The target was a phage protein.

Target sequence: MNIMQFKSLLKSMYEETKQNDPIVANVYIEIGWAVNRLLDNNELSPFDDYDRVEEKIMNEINWKKTHIKEC

Starting nanobody (VHH), numbered sequentially along the chain: EVQLVESGGGLVQPGRSLTLSCAASGFTVSTLTMTWYRQAPGKQRELVAFINKGRADYADSVKGRFTISRDNAKNSIYLQMNSLRPEDTALYYCAAYDTKRNPFGSNPDYWGQGTQVTVSS

Co-folded model of the target and the binder:
Amino acid sequence: MNIMQFKSLLKSMYEETKQNDPIVANVYIEIGWAVNRLLDNNELSPFDDYDRVEEKIMNEINWKKTHIKEC
Amino acid sequence: EVQLVESGGGLVQPGRSLTLSCAASGFTVSTLTMTWYRQAPGKQRELVAFINKGRADYADSVKGRFTISRDNAKNSIYLQMNSLRPEDTALYYCAAYDTKRNPFGSNPDYWGQGTQVTVSS
């Protein structure tokens, strides 16, 4: 899937989790912001294949804002 | 107030060329990702081309035939369409992304009204 399709998937996952799992829903929000930063900096293209750039996206996430404790 | 106004659409024969223009107001085109989308009858809108900070890229179906460009002095973007085919027939939209507006924006935040391109013999 390309990056724009991935962003649509993120929105769907957020909508499915926002009421019953707000911590996971917030992870989807932070992934969304990570993708947007990479698009703005030209480190991603809307046409890029998600499978080729998954690691780049994961490395961009601001995990502090996700409130996930990994003790 | 943000406005995008497309122009330059028309009826052309296969193999001919056409240039679309998009004049922007309410923002500077160099500050946002600018795009062209198209929508053929009965189909979903599809991204055709984008330009951001001097990088451009294209859908595989138009690569090598279409070129997006930006003129900062005129606050405008263009789509040069060469070697047009009947399957390029669509309503073409100029659009812009504001990546700071929401985390899930899979669709542009701003759209023009569209300009019709018809490729027919």

All structures and effects on binding below came from a structure prediction model, so they are presumably sensible estimates, but none was measured.

The first design was N52->I/R101->D/P103->Y/G105->E. In the binder's CDR2, N52 had hydrogen-bonded to target L39, D40 and N42. In CDR3, R101 had grazed target W33, P103 had rested on target I29, G32 and W33, and the G105 backbone had bonded to target K7. Predicted binding was greatly reduced, and the starting sequence remained the parent. The model could not place this binder reliably, which left no contacts to interpret and no single swap to blame.

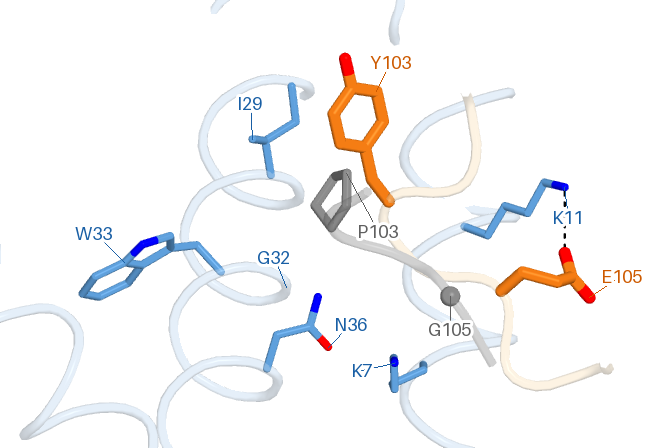
P103->Y/G105->E near target K7, K11, I29, G32, W33 and N36, with old side chains in gray, new ones in orange and target residues in blue. Each close-up shows one of several predicted models, with close polar atoms joined by dashes; the discussion ignores those that don't recur across predictions.

F104->L changed a CDR3 residue that lay against a helical patch of the target formed by L10, K11, Y14, Y28 and I29. This design was a better predicted binder and became the parent. Leucine kept all those partners except Y28, while binder K100 gained a salt bridge to target D40 and the P103 backbone bonded to target K7. A smaller hydrophobic side chain may have let the loop settle more comfortably.

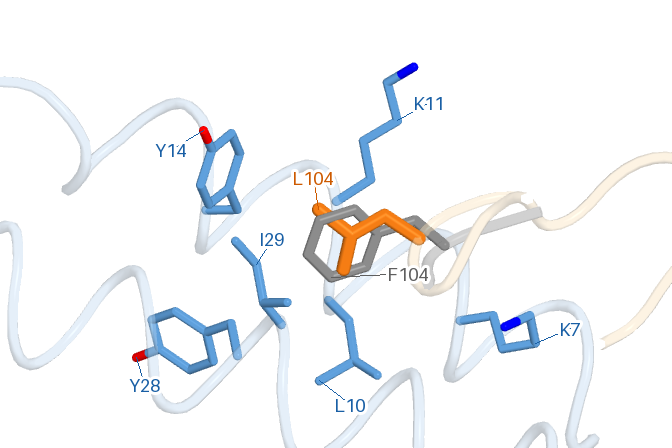
F104->L with target K7, L10, K11, Y14, Y28 and I29.

P103->G removed the neighbouring proline, which had covered target I29, G32 and W33 and made the backbone bond to K7. The modelled interaction got weaker. Glycine only skimmed that surface, probably because it offered neither the ring's nonpolar bulk nor its restraint on the loop.

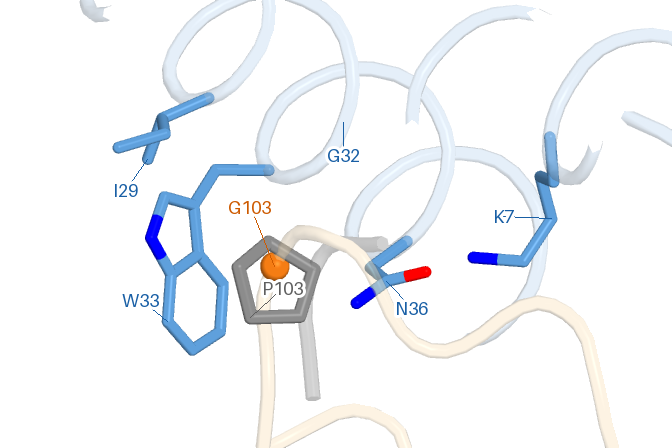
P103->G with target K7, I29, G32, W33 and N36.

Y58->V altered a CDR2 residue that had only brushed target F47. Predicted affinity was much lower. Valine was just as peripheral, although binder N52 lost its bond to the target D40 backbone and part of its contact with N42. The contacts at position 58 did not explain so large an effect.

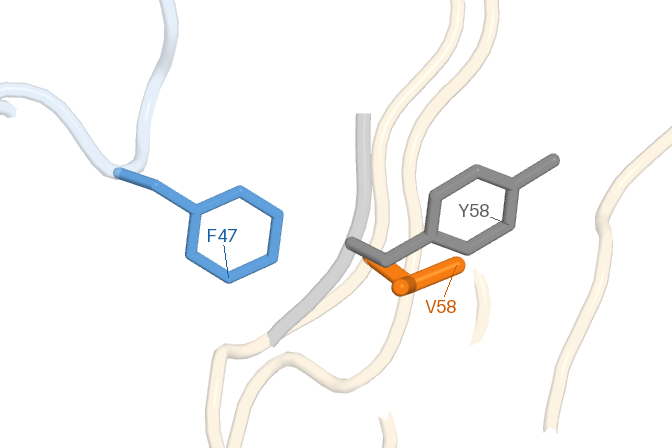
Y58->V beside target F47.

G54->F put an aromatic ring on a CDR2 position that had been in marginal contact with target N42. The swap was predicted to be strongly deleterious. The ring lay against N42, but binder N52 and K53 lost their bonds to the target D40 backbone, and the N52 backbone let go of N42. The loop may have needed glycine's small size or backbone freedom.

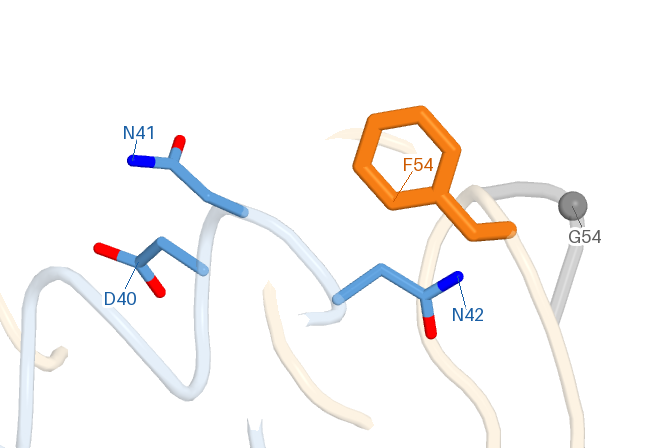
G54->F with target D40, N41 and N42.

The next design combined R55->S/P103->H/L104->M/G105->D. In CDR2, R55 had bonded to the target N42 backbone and leaned on N42 and S45. In CDR3, P103 and L104 had covered the target surface around Y14, I29 and W33, and the P103 and G105 backbones had bonded to target K7. The result was a far poorer predicted binder, with no dependable docked arrangement. Losing the proline plausibly contributed, given the glycine result, but its share could not be separated.

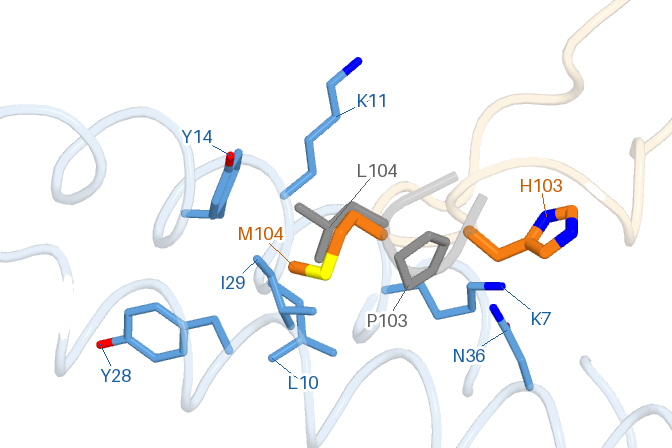
P103->H/L104->M with target K7, L10, K11, Y14, Y28, I29 and N36.

T99->K replaced a CDR3 threonine that had touched and hydrogen-bonded to both target N36 and D40. Predicted binding was sharply reduced. Despite its complementary charge, lysine hardly engaged D40. Binder S106 gained a bond to target S8, while N52 lost contacts with target D40 and N42. The site seemed to suit a short polar side chain better than a long, flexible one.

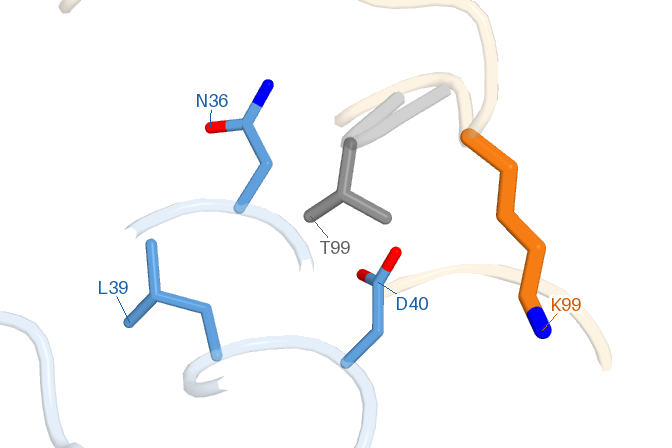
T99->K with target N36, L39 and D40.

R55->A/Y58->A/Y97->F/L104->Y spanned both loops. Binder R55 had contacted target N42 and S45, Y58 had grazed target F47, and L104 had occupied the helical patch. Binder Y97 had rested on target M4 and bonded to K7 and N36. Predicted affinity was essentially unchanged, and the parent was kept. The alanines made little contact, F97 touched target M4 and L39, and Y104 reached only target K11 and Y14. Binder N52 lost bonds to target L39, D40 and N42, so such losses did not always carry a net penalty. Nor did removing Y58, though the swaps may have offset one another.

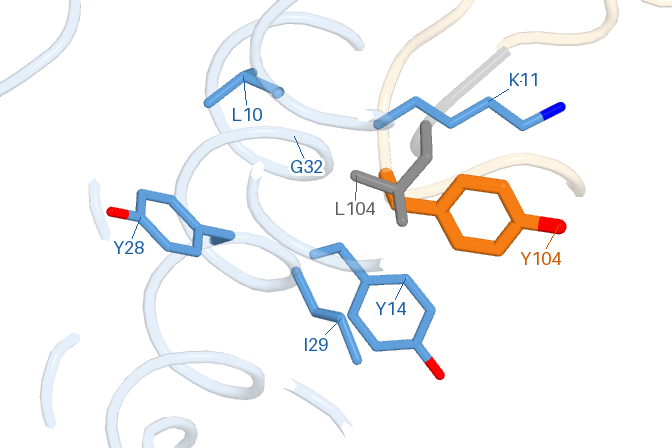
L104->Y with target L10, K11, Y14, Y28, I29 and G32.

G105->N added a side chain where the CDR3 backbone had bonded to target K7. It was predicted to be neutral and was not carried forward. Asparagine hydrogen-bonded to target K7 and N36, while binder N52 again loosened from target D40 and N42. The changes may have cancelled, or the new bonds may have been worth little more than bonds to water.

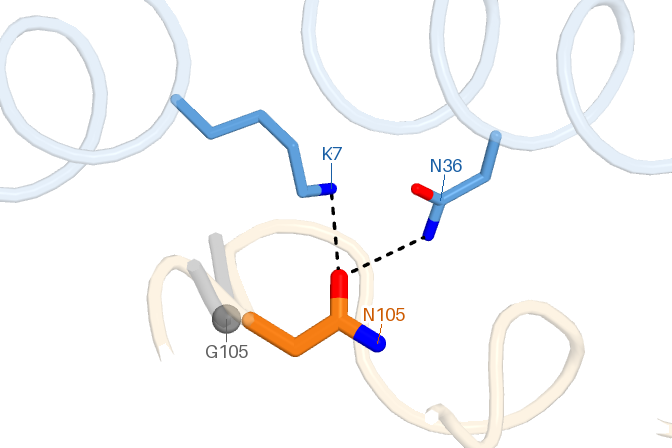
G105->N with target K7 and N36.

D57->E lengthened a CDR2 acid that had hydrogen-bonded to target S45 and sat against F47. The design was a poorer predicted binder. Glutamate touched both residues but made no hydrogen bond. Binder F50 also came away from target S45 and F47, and binder R55 from S45. Since the charge was the same, the extra methylene probably spoiled a close fit against this target loop.

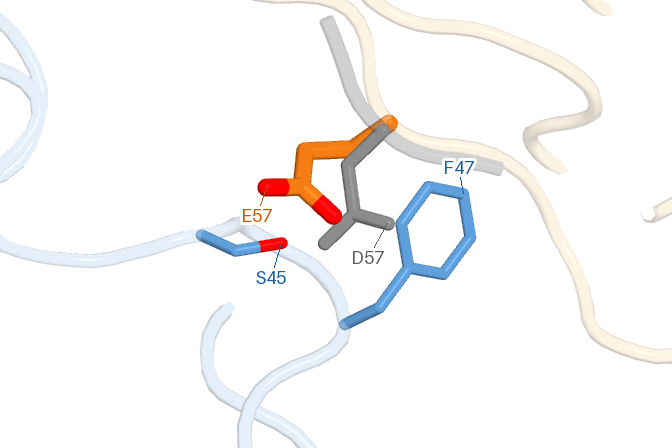
D57->E with target S45 and F47.

N52->H/Y97->F/N102->D/G105->E came next. In the parent, N52 had bonded to target L39, D40 and N42, and Y97 had contacted target M4, K7 and N36. Binder N102 had lain loosely near target K7, W33 and N36, and the G105 backbone had bonded to K7. The modelled interaction got stronger, and this design became the parent. H52 lay against target D40, bonded to its backbone and kept the main-chain bond to N42. F97 retained target M4, the D102 backbone bonded to target N36, and E105 added a salt bridge to target K11 while still holding K7. Extra negative charge near these lysines may have helped, but no swap was isolated. G105->E had also been in the first design, which showed that a rejected combination could contain a usable swap.

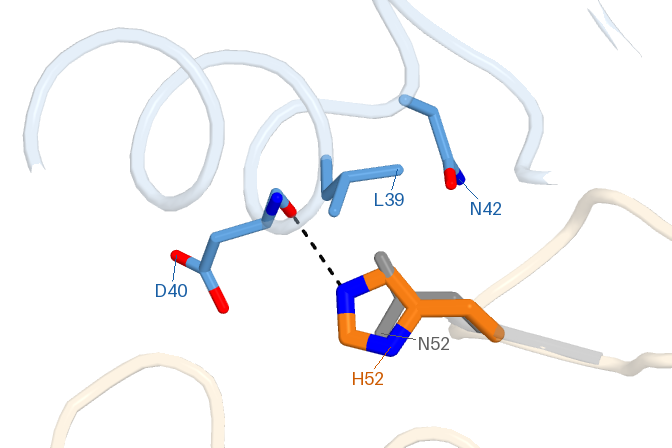
N52->H with target L39, D40 and N42.

G54->Y/Y58->L/L104->M/S106->F was built on that parent. Binder G54 and Y58 had been at the fringes of target N42 and F47, respectively. L104 had sat on target L10, K11, Y14 and I29, and S106 on target K7 and S8. Predicted affinity was lower. The Y54 backbone bonded to target N42, L58 stayed peripheral, M104 traded target K11 for Y28, and F106 added contact with K11. However, binder P103 and E105 both lost their backbone bonds to target K7, suggesting that the new side chains had together shifted CDR3.

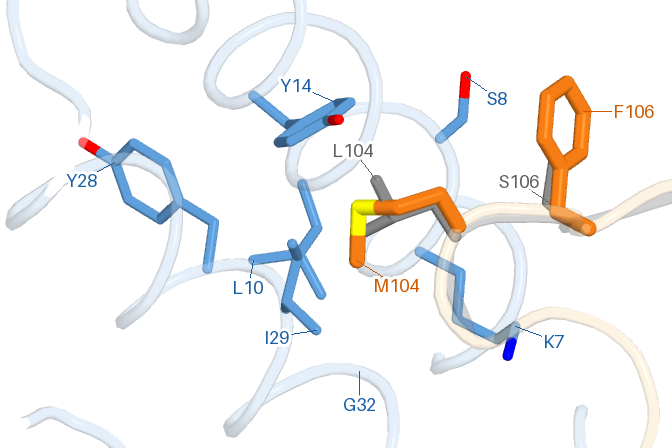
L104->M/S106->F with target K7, S8, L10, Y14, Y28, I29 and G32.

D102->W exchanged a small CDR3 acid, whose backbone had bonded to target N36, for a large aromatic residue. The swap was predicted to be deleterious. Tryptophan reached target Y14 and I29, and binder L104 picked up target Y28, but the N36 bond disappeared. The added nonpolar contact apparently did not repay the loss of that bond or of the negative charge.

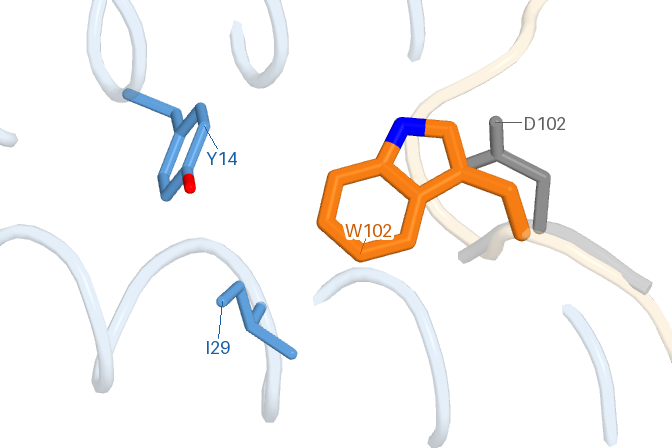
D102->W with target Y14 and I29.

T33->I changed a residue in the binder's CDR1 that had made no consistent contact with the target. Predicted binding was improved, and the swap was carried into the parent. Isoleucine met target L39, while binder T99 gained contact with target D40 and P103 with target I29. The larger, nonpolar side chain probably filled unused space beside the leucine and helped seat CDR3.

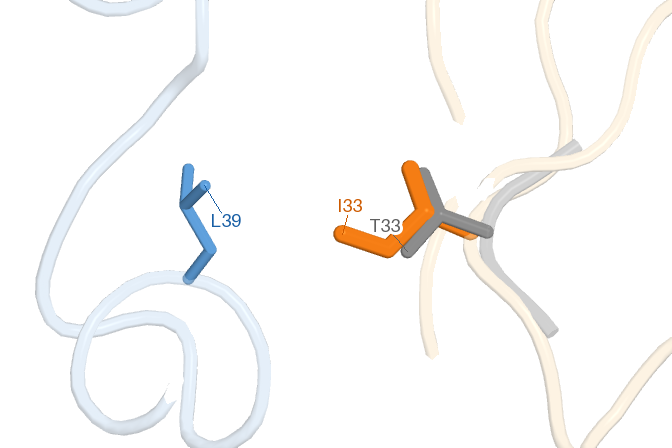
T33->I beside target L39.

R55->Q removed the charge from the CDR2 residue that had bonded to the target N42 backbone and lain along N42 and S45. The modelled interaction was about as strong as before, so the parent kept arginine. Glutamine retained only the packing against N42, which suggested that arginine's other contacts added little.

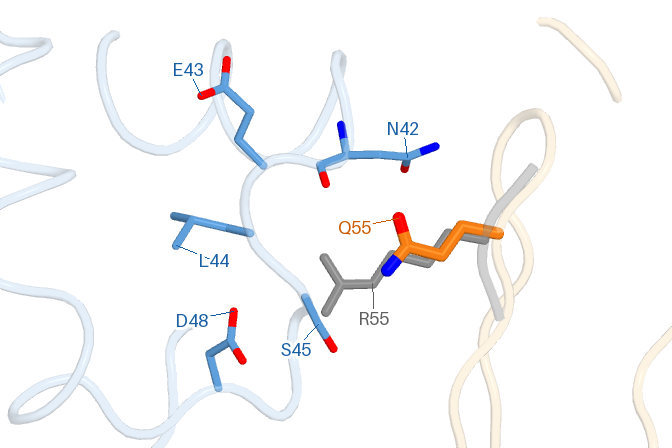
R55->Q with target N42, E43, L44, S45 and D48.

L104->F restored the starting residue where leucine had contacted target L10, K11, Y14 and I29. This made a much poorer predicted binder. Phenylalanine kept those partners and regained target Y28, but binder P103 lost its contact with target I29. As in the earlier comparison, the ring touched more of the target, seemingly at the expense of its neighbour's fit.

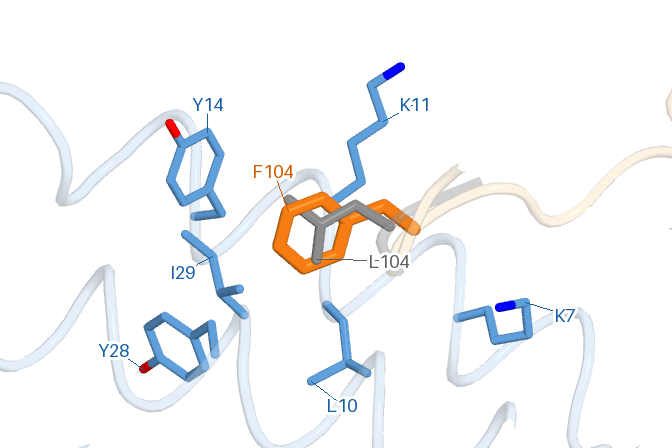
L104->F with target K7, L10, K11, Y14, Y28 and I29.

The best design overall carried T33->I/N52->H/Y97->F/N102->D/F104->L/G105->E. Its predicted affinity was far higher than that of the starting nanobody, and its interface was modelled with confidence.

Final sequence: EVQLVESGGGLVQPGRSLTLSCAASGFTVSTLIMTWYRQAPGKQRELVAFIHKGRADYADSVKGRFTISRDNAKNSIYLQMNSLRPEDTALYYCAAFDTKRDPLESNPDYWGQGTQVTVSS

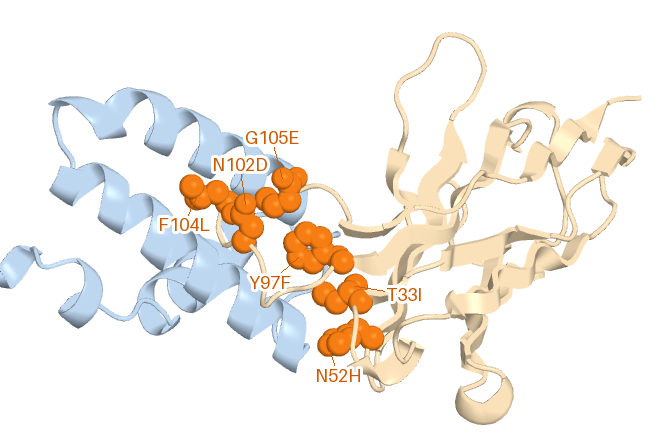
The whole final complex, with the target in pale blue, the binder in pale orange and side chains that differ from the start as orange spheres.

Against the target's helices, the predictions favored compact nonpolar side chains: proline at binder position 103 on I29, G32 and W33, leucine at 104 on L10, K11, Y14 and I29, and isoleucine at 33 on L39. Around these, they favored threonine at 99 beside target N36 and D40, and a CDR3 backbone able to bond to target K7 and N36. Binder H52 against target D40, F97 on target M4, and the acids D102 and E105 were favored as a set. The target's S45, P46 and F47 loop was held by binder L47, F50, A59 and a short acid at 57, while position 55 tolerated glutamine.

The predictions argued against replacing binder P103, lengthening D57, putting lysine at 99 or valine at 58, and placing phenylalanine at 54 or 104 or tryptophan at 102. Each of those aromatic swaps added contacts yet reduced predicted binding, so extra bulk appeared useful only where it left the neighbouring packing and hydrogen bonds intact.